Scientist: This site on Schizosaccharomyces pombe sulfiredoxin is a proline-rich, largely nonpolar loop flanked by helices bearing charged residues. How does an antibody Fv cover the greasy parts while satisfying the polar groups it takes away from water?

The target sequence is: MTSIHTGSNNNIVELDMSELIRPIPPVLDMNKVNSMMETMTGKTPPASCGLTSEDLEAGELPPVDVLTFKKSGKPYYFAFGGCHRLRAHDEAGRKKVRCKLVNCSPNTLRLYLGASANKFLDSD

The starting Fv is: VH: QVQLVQSGAEVKKPGASVKVSCKASGYTFTRYYIHWVRQAPGQGLEWMGYIFAIILLTKYNEKFRGKATMTSDTSASTAYMELSSLRSDDTAVYYCARSSQFKLTMDYWGQGTTVTVSS VL: DIVMTQSPSTLSASVGDRVTITCKASQDIYDQLAWYQQKPGKAPKLLISDASRLQSGVPSRFSGSGSGTEFTLTISSLQPDDFATYFCQQLYSENFTFGQGTKLEIK

A model of the two together, with the target as the first chain:
């Protein structure tokens, strides 16, 4: 289900926060997180200055890039970026987050995780 | 209610190994980092590394690489840390602690496992 | 590794006192600092995350401040339950190092 306008709506979905896998510890500046929470709660409008996302509605943040990977028929949703947006959603108690889905290969996973990916990729 | 329960105290001789367990309950075990932290007698806290069980990812403080091996059993919601080639200076309390994927602060801790290495 | 230096190492104070414990990072860690309380024989307990965010269930007499390289934990009016050892921890960069601890003793 897509509810978010983009150049290609087929790639935007809402996922449960509980479905995301963030395998890299976040590197955070809470000023950014707090600003995003203010946008999400409607206290301030989405920032329009310096942003190119004219598709955002009030209370929305840009979708988080999520790499999809299937292993043994089970989908995995990897968020390697978007740490500030994800923290803001978590702090706000939001159960869903807008995601831009991109399929990934085993080689792509190795690029992000290095040799650490091999235990996951080789398990069944 | 979130809880981390660790295995009991161990007394070992130099050269032996020990495997400490940390059983999680009250939350989805695989979706949180489990960190290991050690505290030598009368000393401060020292971060050893973490495991992220959903993808079998481990990260070690380089000081403990080759000394510590972190594993998990997702069906038992249990994290393990094995210490090899024990020496007297491995005597410490070893804690497990969890953090979320979105906030790394360690909000819940196990009660600690005392490992004593003596001849 | 980012070195976390706490001061003082030991602090003597009386019930009702206002106390301040400092933590200095060897490089900019933004606001990615936690404070923990540890009593003898017990696991550490999280007090403050993100330099200043009070953990649920922690009394409001505890507060944290700071960013960059210098951080403080303040207890506005000491209670008997507050005599413990306090640790800061940076969560900006692996390894996630702790300060050496500050023991808060009854005067």

Colleague: All the structures and outcomes here are computed predictions, with nothing measured. Numbering runs sequentially along each chain. Binder residues carry a VH or VL label, and unlabelled residues are the target's. Each trial is compared with the reference, the best design so far.

Scientist: Would you keep the VH R31N+I55V variant or drop it?

Colleague: Drop it; predicted binding suffers. In CDR-H1, VH Arg31 hydrogen-bonds to the target backbone at Ser18, Glu19 and Leu20, whereas asparagine only grazes Ser18. In CDR-H2, the smaller VH Val55 keeps Ile21, Phe78 and Phe120 but loses Pro23. Either substitution could be responsible.

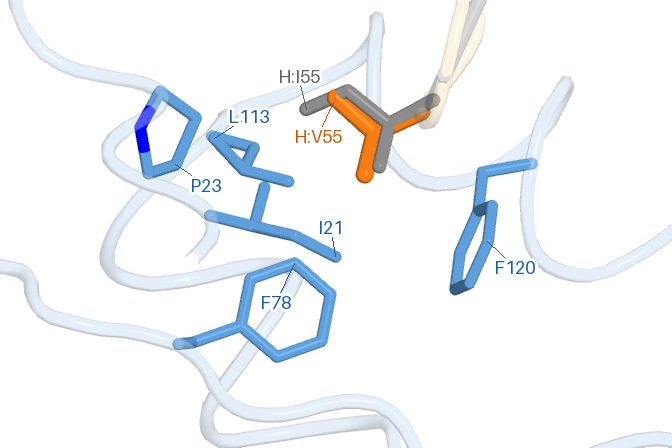
VH I55V beside target Ile21, Pro23, Phe78 and Phe120, with the old side chain gray, the new one orange and the target's residues blue. Here and below, any dashes link polar atoms that lie close in one sampled model; the discussion ignores those that don't recur across predictions.

Scientist: What does VH L56G + VL D31K do to predicted affinity?

Colleague: Lowers it. Glycine gives up most of VH Leu56's contact with Lys119. In CDR-L1, VL Lys31 removes a negative charge near Asp29 and still touches Met30, but loses the hydrogen bond to its backbone. Any charge relief seems outweighed, though the two effects can't be separated.

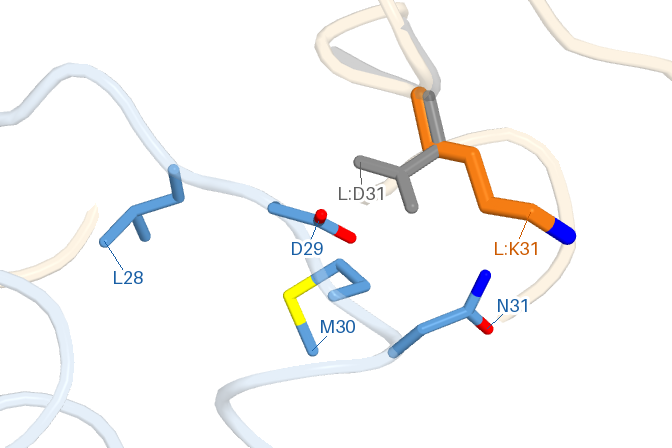
VL D31K beside target Leu28, Asp29, Met30 and Asn31.

Scientist: Weaker or stronger: the binder with VH K103Q + VL Q32N?

Colleague: Neither, as modelled, so the reference stays. In CDR-H3, VH Gln103 still lies against Arg87, without lysine's like charge. VL Asn32 trades packing against Leu28 for a hydrogen bond to its backbone. Both effects may be small, or they may cancel.

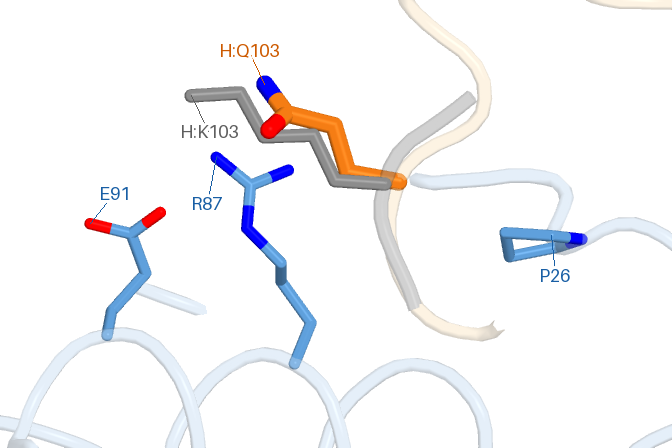
VH K103Q beside target Pro26, Arg87 and Glu91.

Scientist: Does VH Y33F+K103Q sacrifice binding strength?

Colleague: Yes, the predicted loss is large. VH Phe33 still rests on Pro25 but lacks the hydroxyl that bonds to Arg22's backbone, and VH Gln103 here leaves Arg87. Since VH K103Q also appears in the previous, neutral pair, I suspect the missing hydroxyl, though this trial doesn't isolate it.

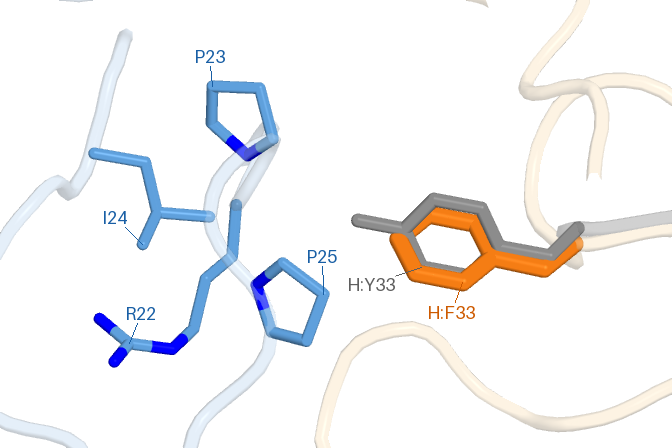
VH Y33F beside target Arg22, Pro23, Ile24 and Pro25.

Scientist: Would you keep VL D50E or drop it?

Colleague: Drop it; computed binding weakens. Either acid at this CDR-L2 position touches Met30 and forms a salt bridge with Arg87, and glutamate even avoids the like charge of Glu91. The contacts don't explain the loss.

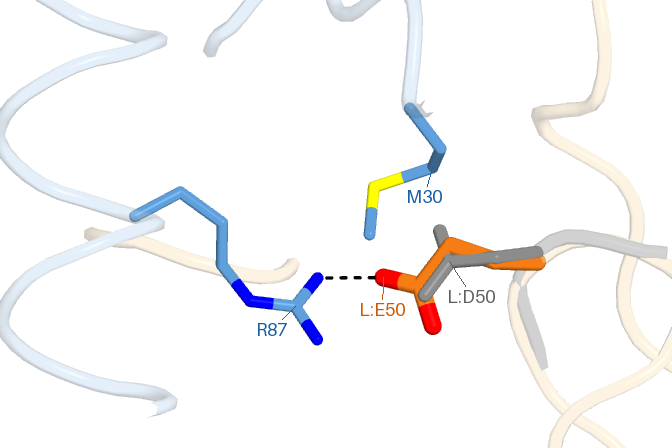
VL D50E beside target Met30 and Arg87.

Scientist: What does VL D31S do to affinity?

Colleague: Nothing meaningful; predicted affinity holds steady, and the reference stays. Serine removes the like charge beside Asp29 but loses the backbone bond to Met30. Nearby, VL Gln32 gains backbone bonds to Pro26 and Leu28, while VL Arg53 loses its salt bridge with Glu91. These plausibly balance.

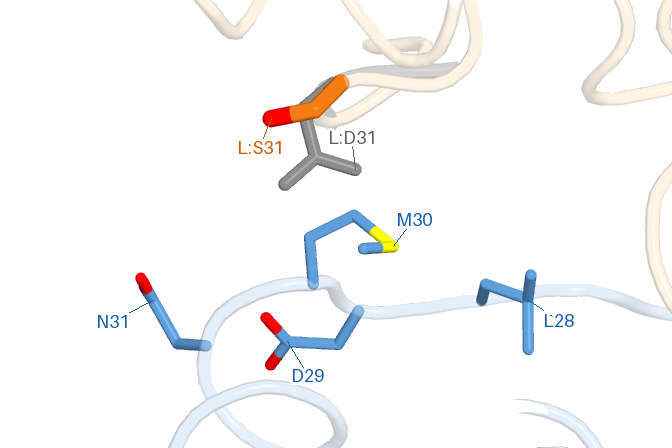
VL D31S beside target Leu28, Asp29, Met30 and Asn31.

Scientist: Weaker or stronger with VL Y30I+D31S?

Colleague: Slightly stronger in the prediction, and this becomes the reference. VL Tyr30 lies against Asp29, whereas isoleucine only brushes Leu28 and Asp29, and VL Ser31 has no lasting contact. However, VL Gln32 gains packing with Val27 and a bond to Leu28's backbone. Serine alone is neutral, so isoleucine seems to tip the balance, perhaps by letting the loop settle.

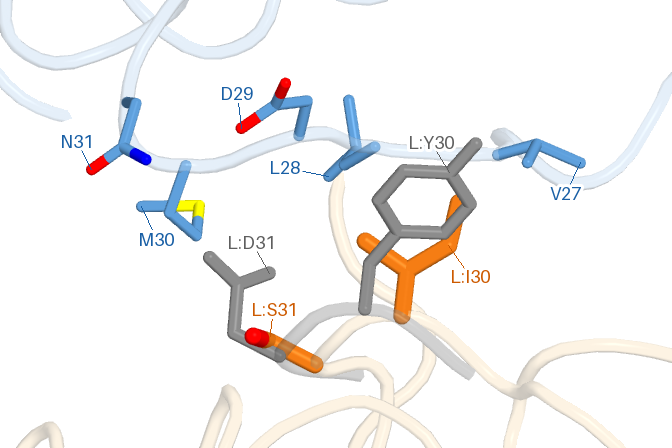
VL Y30I+D31S beside the target stretch from Val27 to Asn31.

Scientist: Does VH Q101H sacrifice binding strength?

Colleague: Yes, modelled strength falls sharply. VH Gln101, in CDR-H3, hydrogen-bonds to the backbone of both Leu20 and Arg22. Histidine presses against Ile21 and Arg22 but keeps only the Arg22 bond. A flexible amide can donate and accept at once, probably in a geometry the ring can't match.

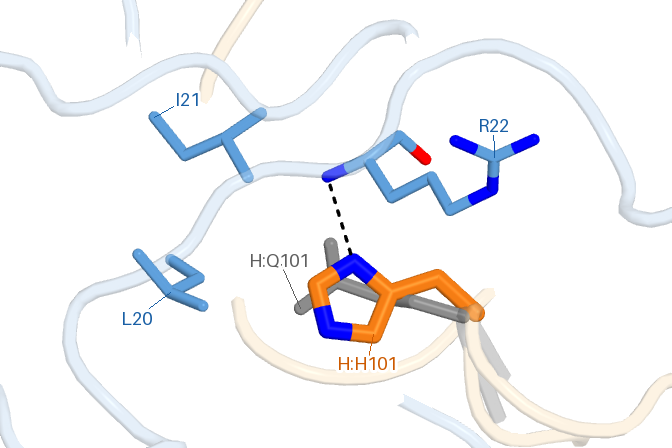
VH Q101H beside target Leu20, Ile21 and Arg22.

Scientist: Keep or drop VL D50W?

Colleague: Drop it; binding is expected to suffer. Tryptophan leans on Arg87, but the salt bridge and the Met30 contact disappear, and the binder shifts on the target. Given that glutamate also falls short, this position seems to need both negative charge and a short side chain.

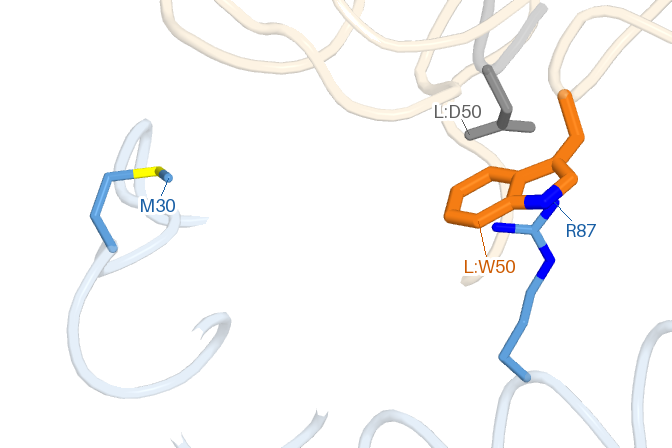
VL D50W beside target Met30 and Arg87.

Scientist: What does VH Y33L do to predicted affinity?

Colleague: Lowers it. Leucine loses the bond to Arg22's backbone and finds no stable contact in exchange. Like phenylalanine, it has no hydroxyl, which supports the idea that tyrosine's ring serves to hold a polar group against the target's main chain.

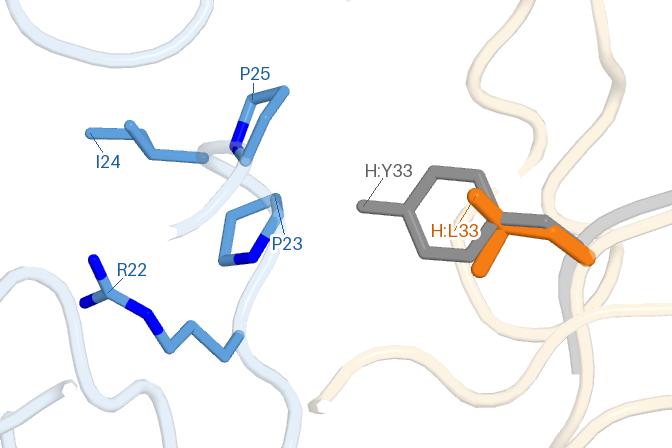
VH Y33L beside target Arg22, Pro23, Ile24 and Pro25.

Scientist: Weaker or stronger with VL Q32W?

Colleague: Far weaker, as computed. In the reference, VL Gln32 bonds to the backbone of Pro26 and Leu28 and touches Val27 and Leu28. Tryptophan covers Pro26 and Leu28 but keeps only the Leu28 bond, and VH Leu104 loses contact with Pro26. The bulky indole may crowd this stretch.

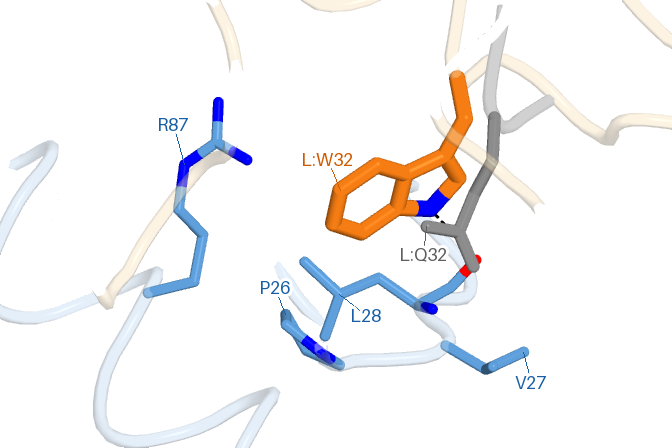
VL Q32W beside target Pro26, Val27, Leu28 and Arg87.

Scientist: Does VH T58E+F102Y sacrifice binding strength?

Colleague: No, predicted strength is preserved, and the reference stays. VH Glu58 forms a salt bridge with Lys119, which threonine hardly reaches. VH Tyr102 keeps the ring's contacts with Met17, Leu86 and Asp90, adding Arg87 and a bond to Met17's backbone. The new polar contacts may merely repay the cost of shedding water.

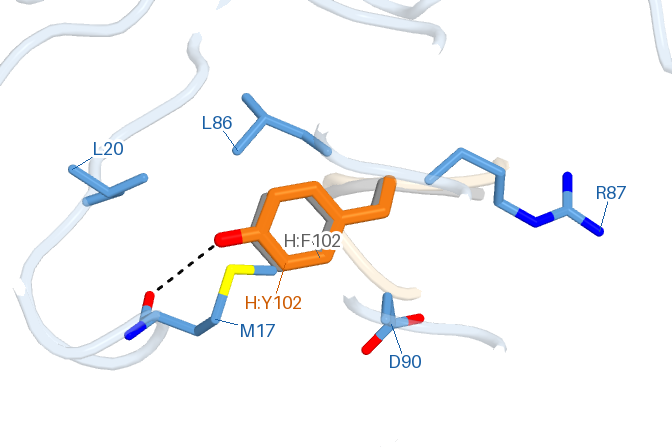
VH F102Y beside target Met17, Leu86, Arg87 and Asp90.

Scientist: Would you keep VH I54G or drop it?

Colleague: Drop it; modelled binding declines. VH Ile54 sits against Ile21, whereas glycine just skims Tyr76 and Phe120. Removing the side chain probably uncovers nonpolar surface and may also loosen CDR-H2.

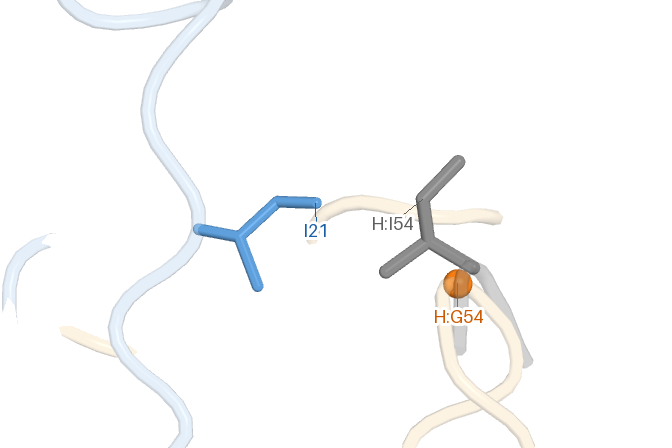
VH I54G beside target Ile21.

Scientist: What does VL Q32N alone do to predicted affinity?

Colleague: Raises it, giving a new reference. Asparagine keeps the bond to Leu28's backbone while giving up glutamine's Pro26 bond and its packing. The contacts alone don't explain the gain, though a shorter amide may bond with less strain. Its earlier, neutral trial includes VH K103Q and lacks VL Y30I+D31S, so context may matter.

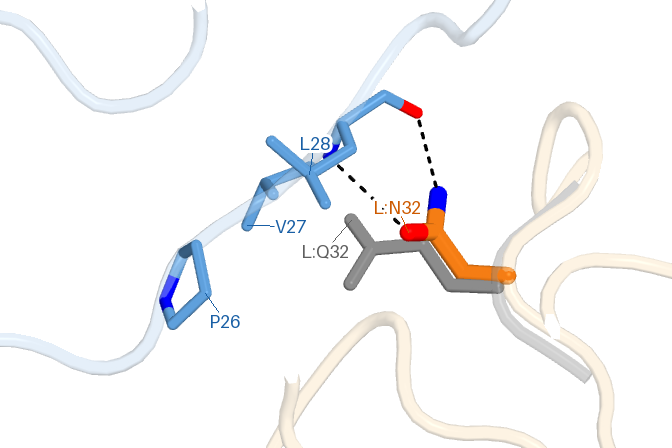
VL Q32N beside target Pro26, Val27 and Leu28.

Scientist: Weaker or stronger with VH L104M?

Colleague: Stronger, by prediction, and it joins the reference. Both side chains lie against Pro25 and Pro26, but unbranched methionine may fit the rings more comfortably. Elsewhere, VH Phe102 gains contact with Arg87, and VL Asn32 with Leu28, suggesting a snugger fit overall.

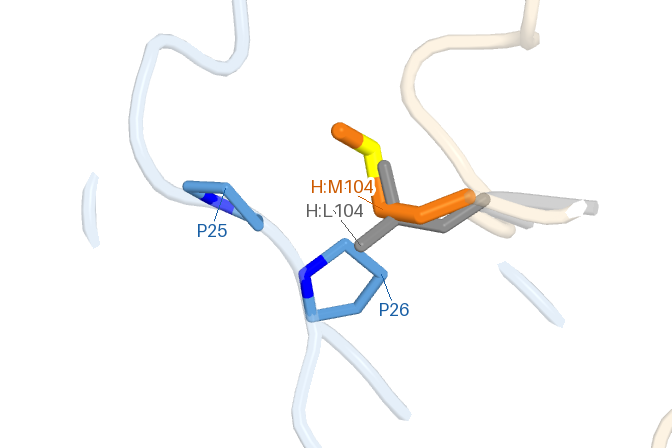
VH L104M beside target Pro25 and Pro26.

Scientist: Does VH R31Y sacrifice binding strength?

Colleague: No, computed strength holds, and the reference is unchanged. Tyrosine replaces arginine's backbone bonds to Ser18, Glu19 and Leu20 with packing against Ser18 and Glu19, while VH Lys103 gains a salt bridge with Glu91. Those backbone bonds thus appear replaceable when other contacts compensate.

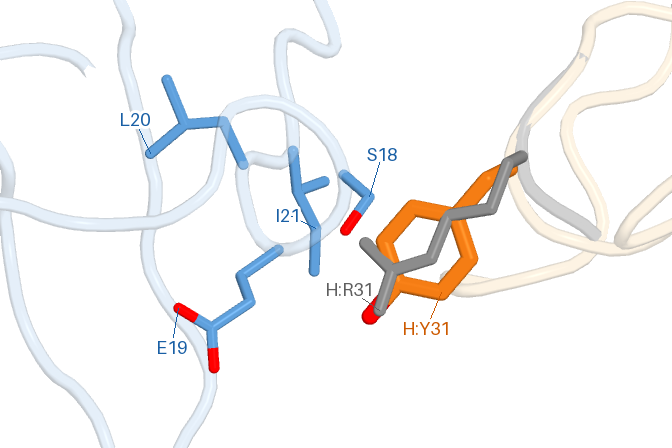
VH R31Y beside target Ser18, Glu19, Leu20 and Ile21.

Scientist: Keep or drop VH M104P + VL Y92G?

Colleague: Either way; predicted binding doesn't shift, so the pair isn't carried forward. Proline keeps Pro26 but loses Pro25, and glycine in CDR-L3 nearly lets go of Val27. VH Tyr33 picks up Pro25 and a bond to Ile24's backbone, which may compensate.

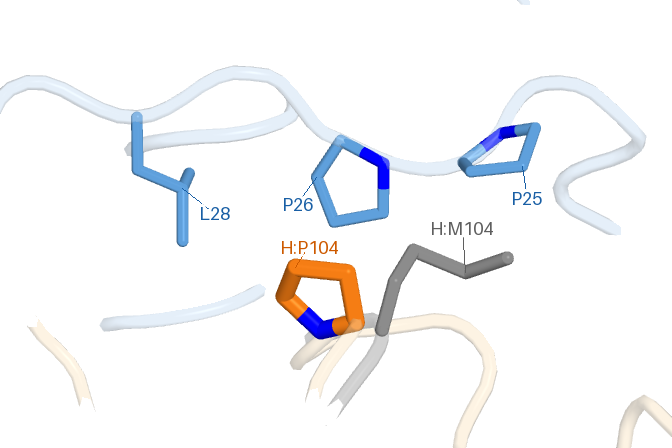
VH M104P beside target Pro25, Pro26 and Leu28.

Scientist: Which design is best overall?

Colleague: The one with VH L104M and VL Y30I+D31S+Q32N. It is predicted to bind far better than the start, with a confidently modelled interface.

Its sequence is: VH: QVQLVQSGAEVKKPGASVKVSCKASGYTFTRYYIHWVRQAPGQGLEWMGYIFAIILLTKYNEKFRGKATMTSDTSASTAYMELSSLRSDDTAVYYCARSSQFKMTMDYWGQGTTVTVSS VL: DIVMTQSPSTLSASVGDRVTITCKASQDIISNLAWYQQKPGKAPKLLISDASRLQSGVPSRFSGSGSGTEFTLTISSLQPDDFATYFCQQLYSENFTFGQGTKLEIK

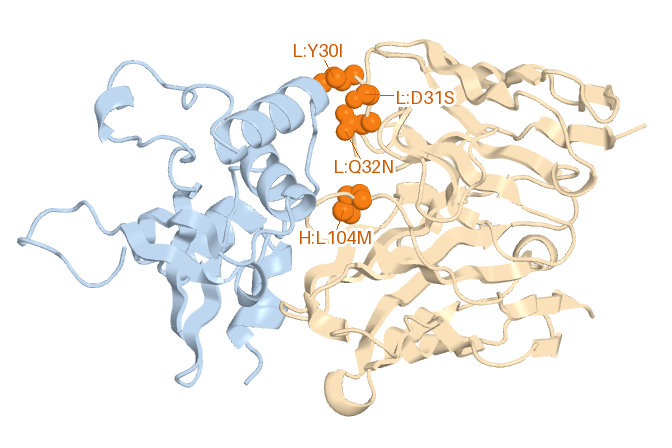
The final complex, with the target pale blue, the binder pale orange and the side chains that differ from the start as orange spheres.

Scientist: So what does this target want from a binder?

Colleague: The predictions favor polar side chains that meet the loop's backbone: tyrosine at VH 33 for Arg22, glutamine at VH 101 for Leu20 and Arg22, and asparagine at VL 32 for Leu28. Around these they favor nonpolar cover, with VH Ile54 and its CDR-H2 neighbors over Ile21 and Pro23, and methionine rather than leucine at VH 104 against Pro25 and Pro26. At the helices, phenylalanine or tyrosine appears acceptable at VH 102, and aspartate at VL 50 suits Arg87. Isoleucine and serine together at VL 30 and 31 help slightly.

They argue against rings in place of the amides at VH 101 and VL 32, losing the hydroxyl at VH 33, glycine at VH 54, and enlarging VL 50. An added salt bridge or a larger side chain is no promise of better predicted binding, and a close fit to the loop seems to matter more.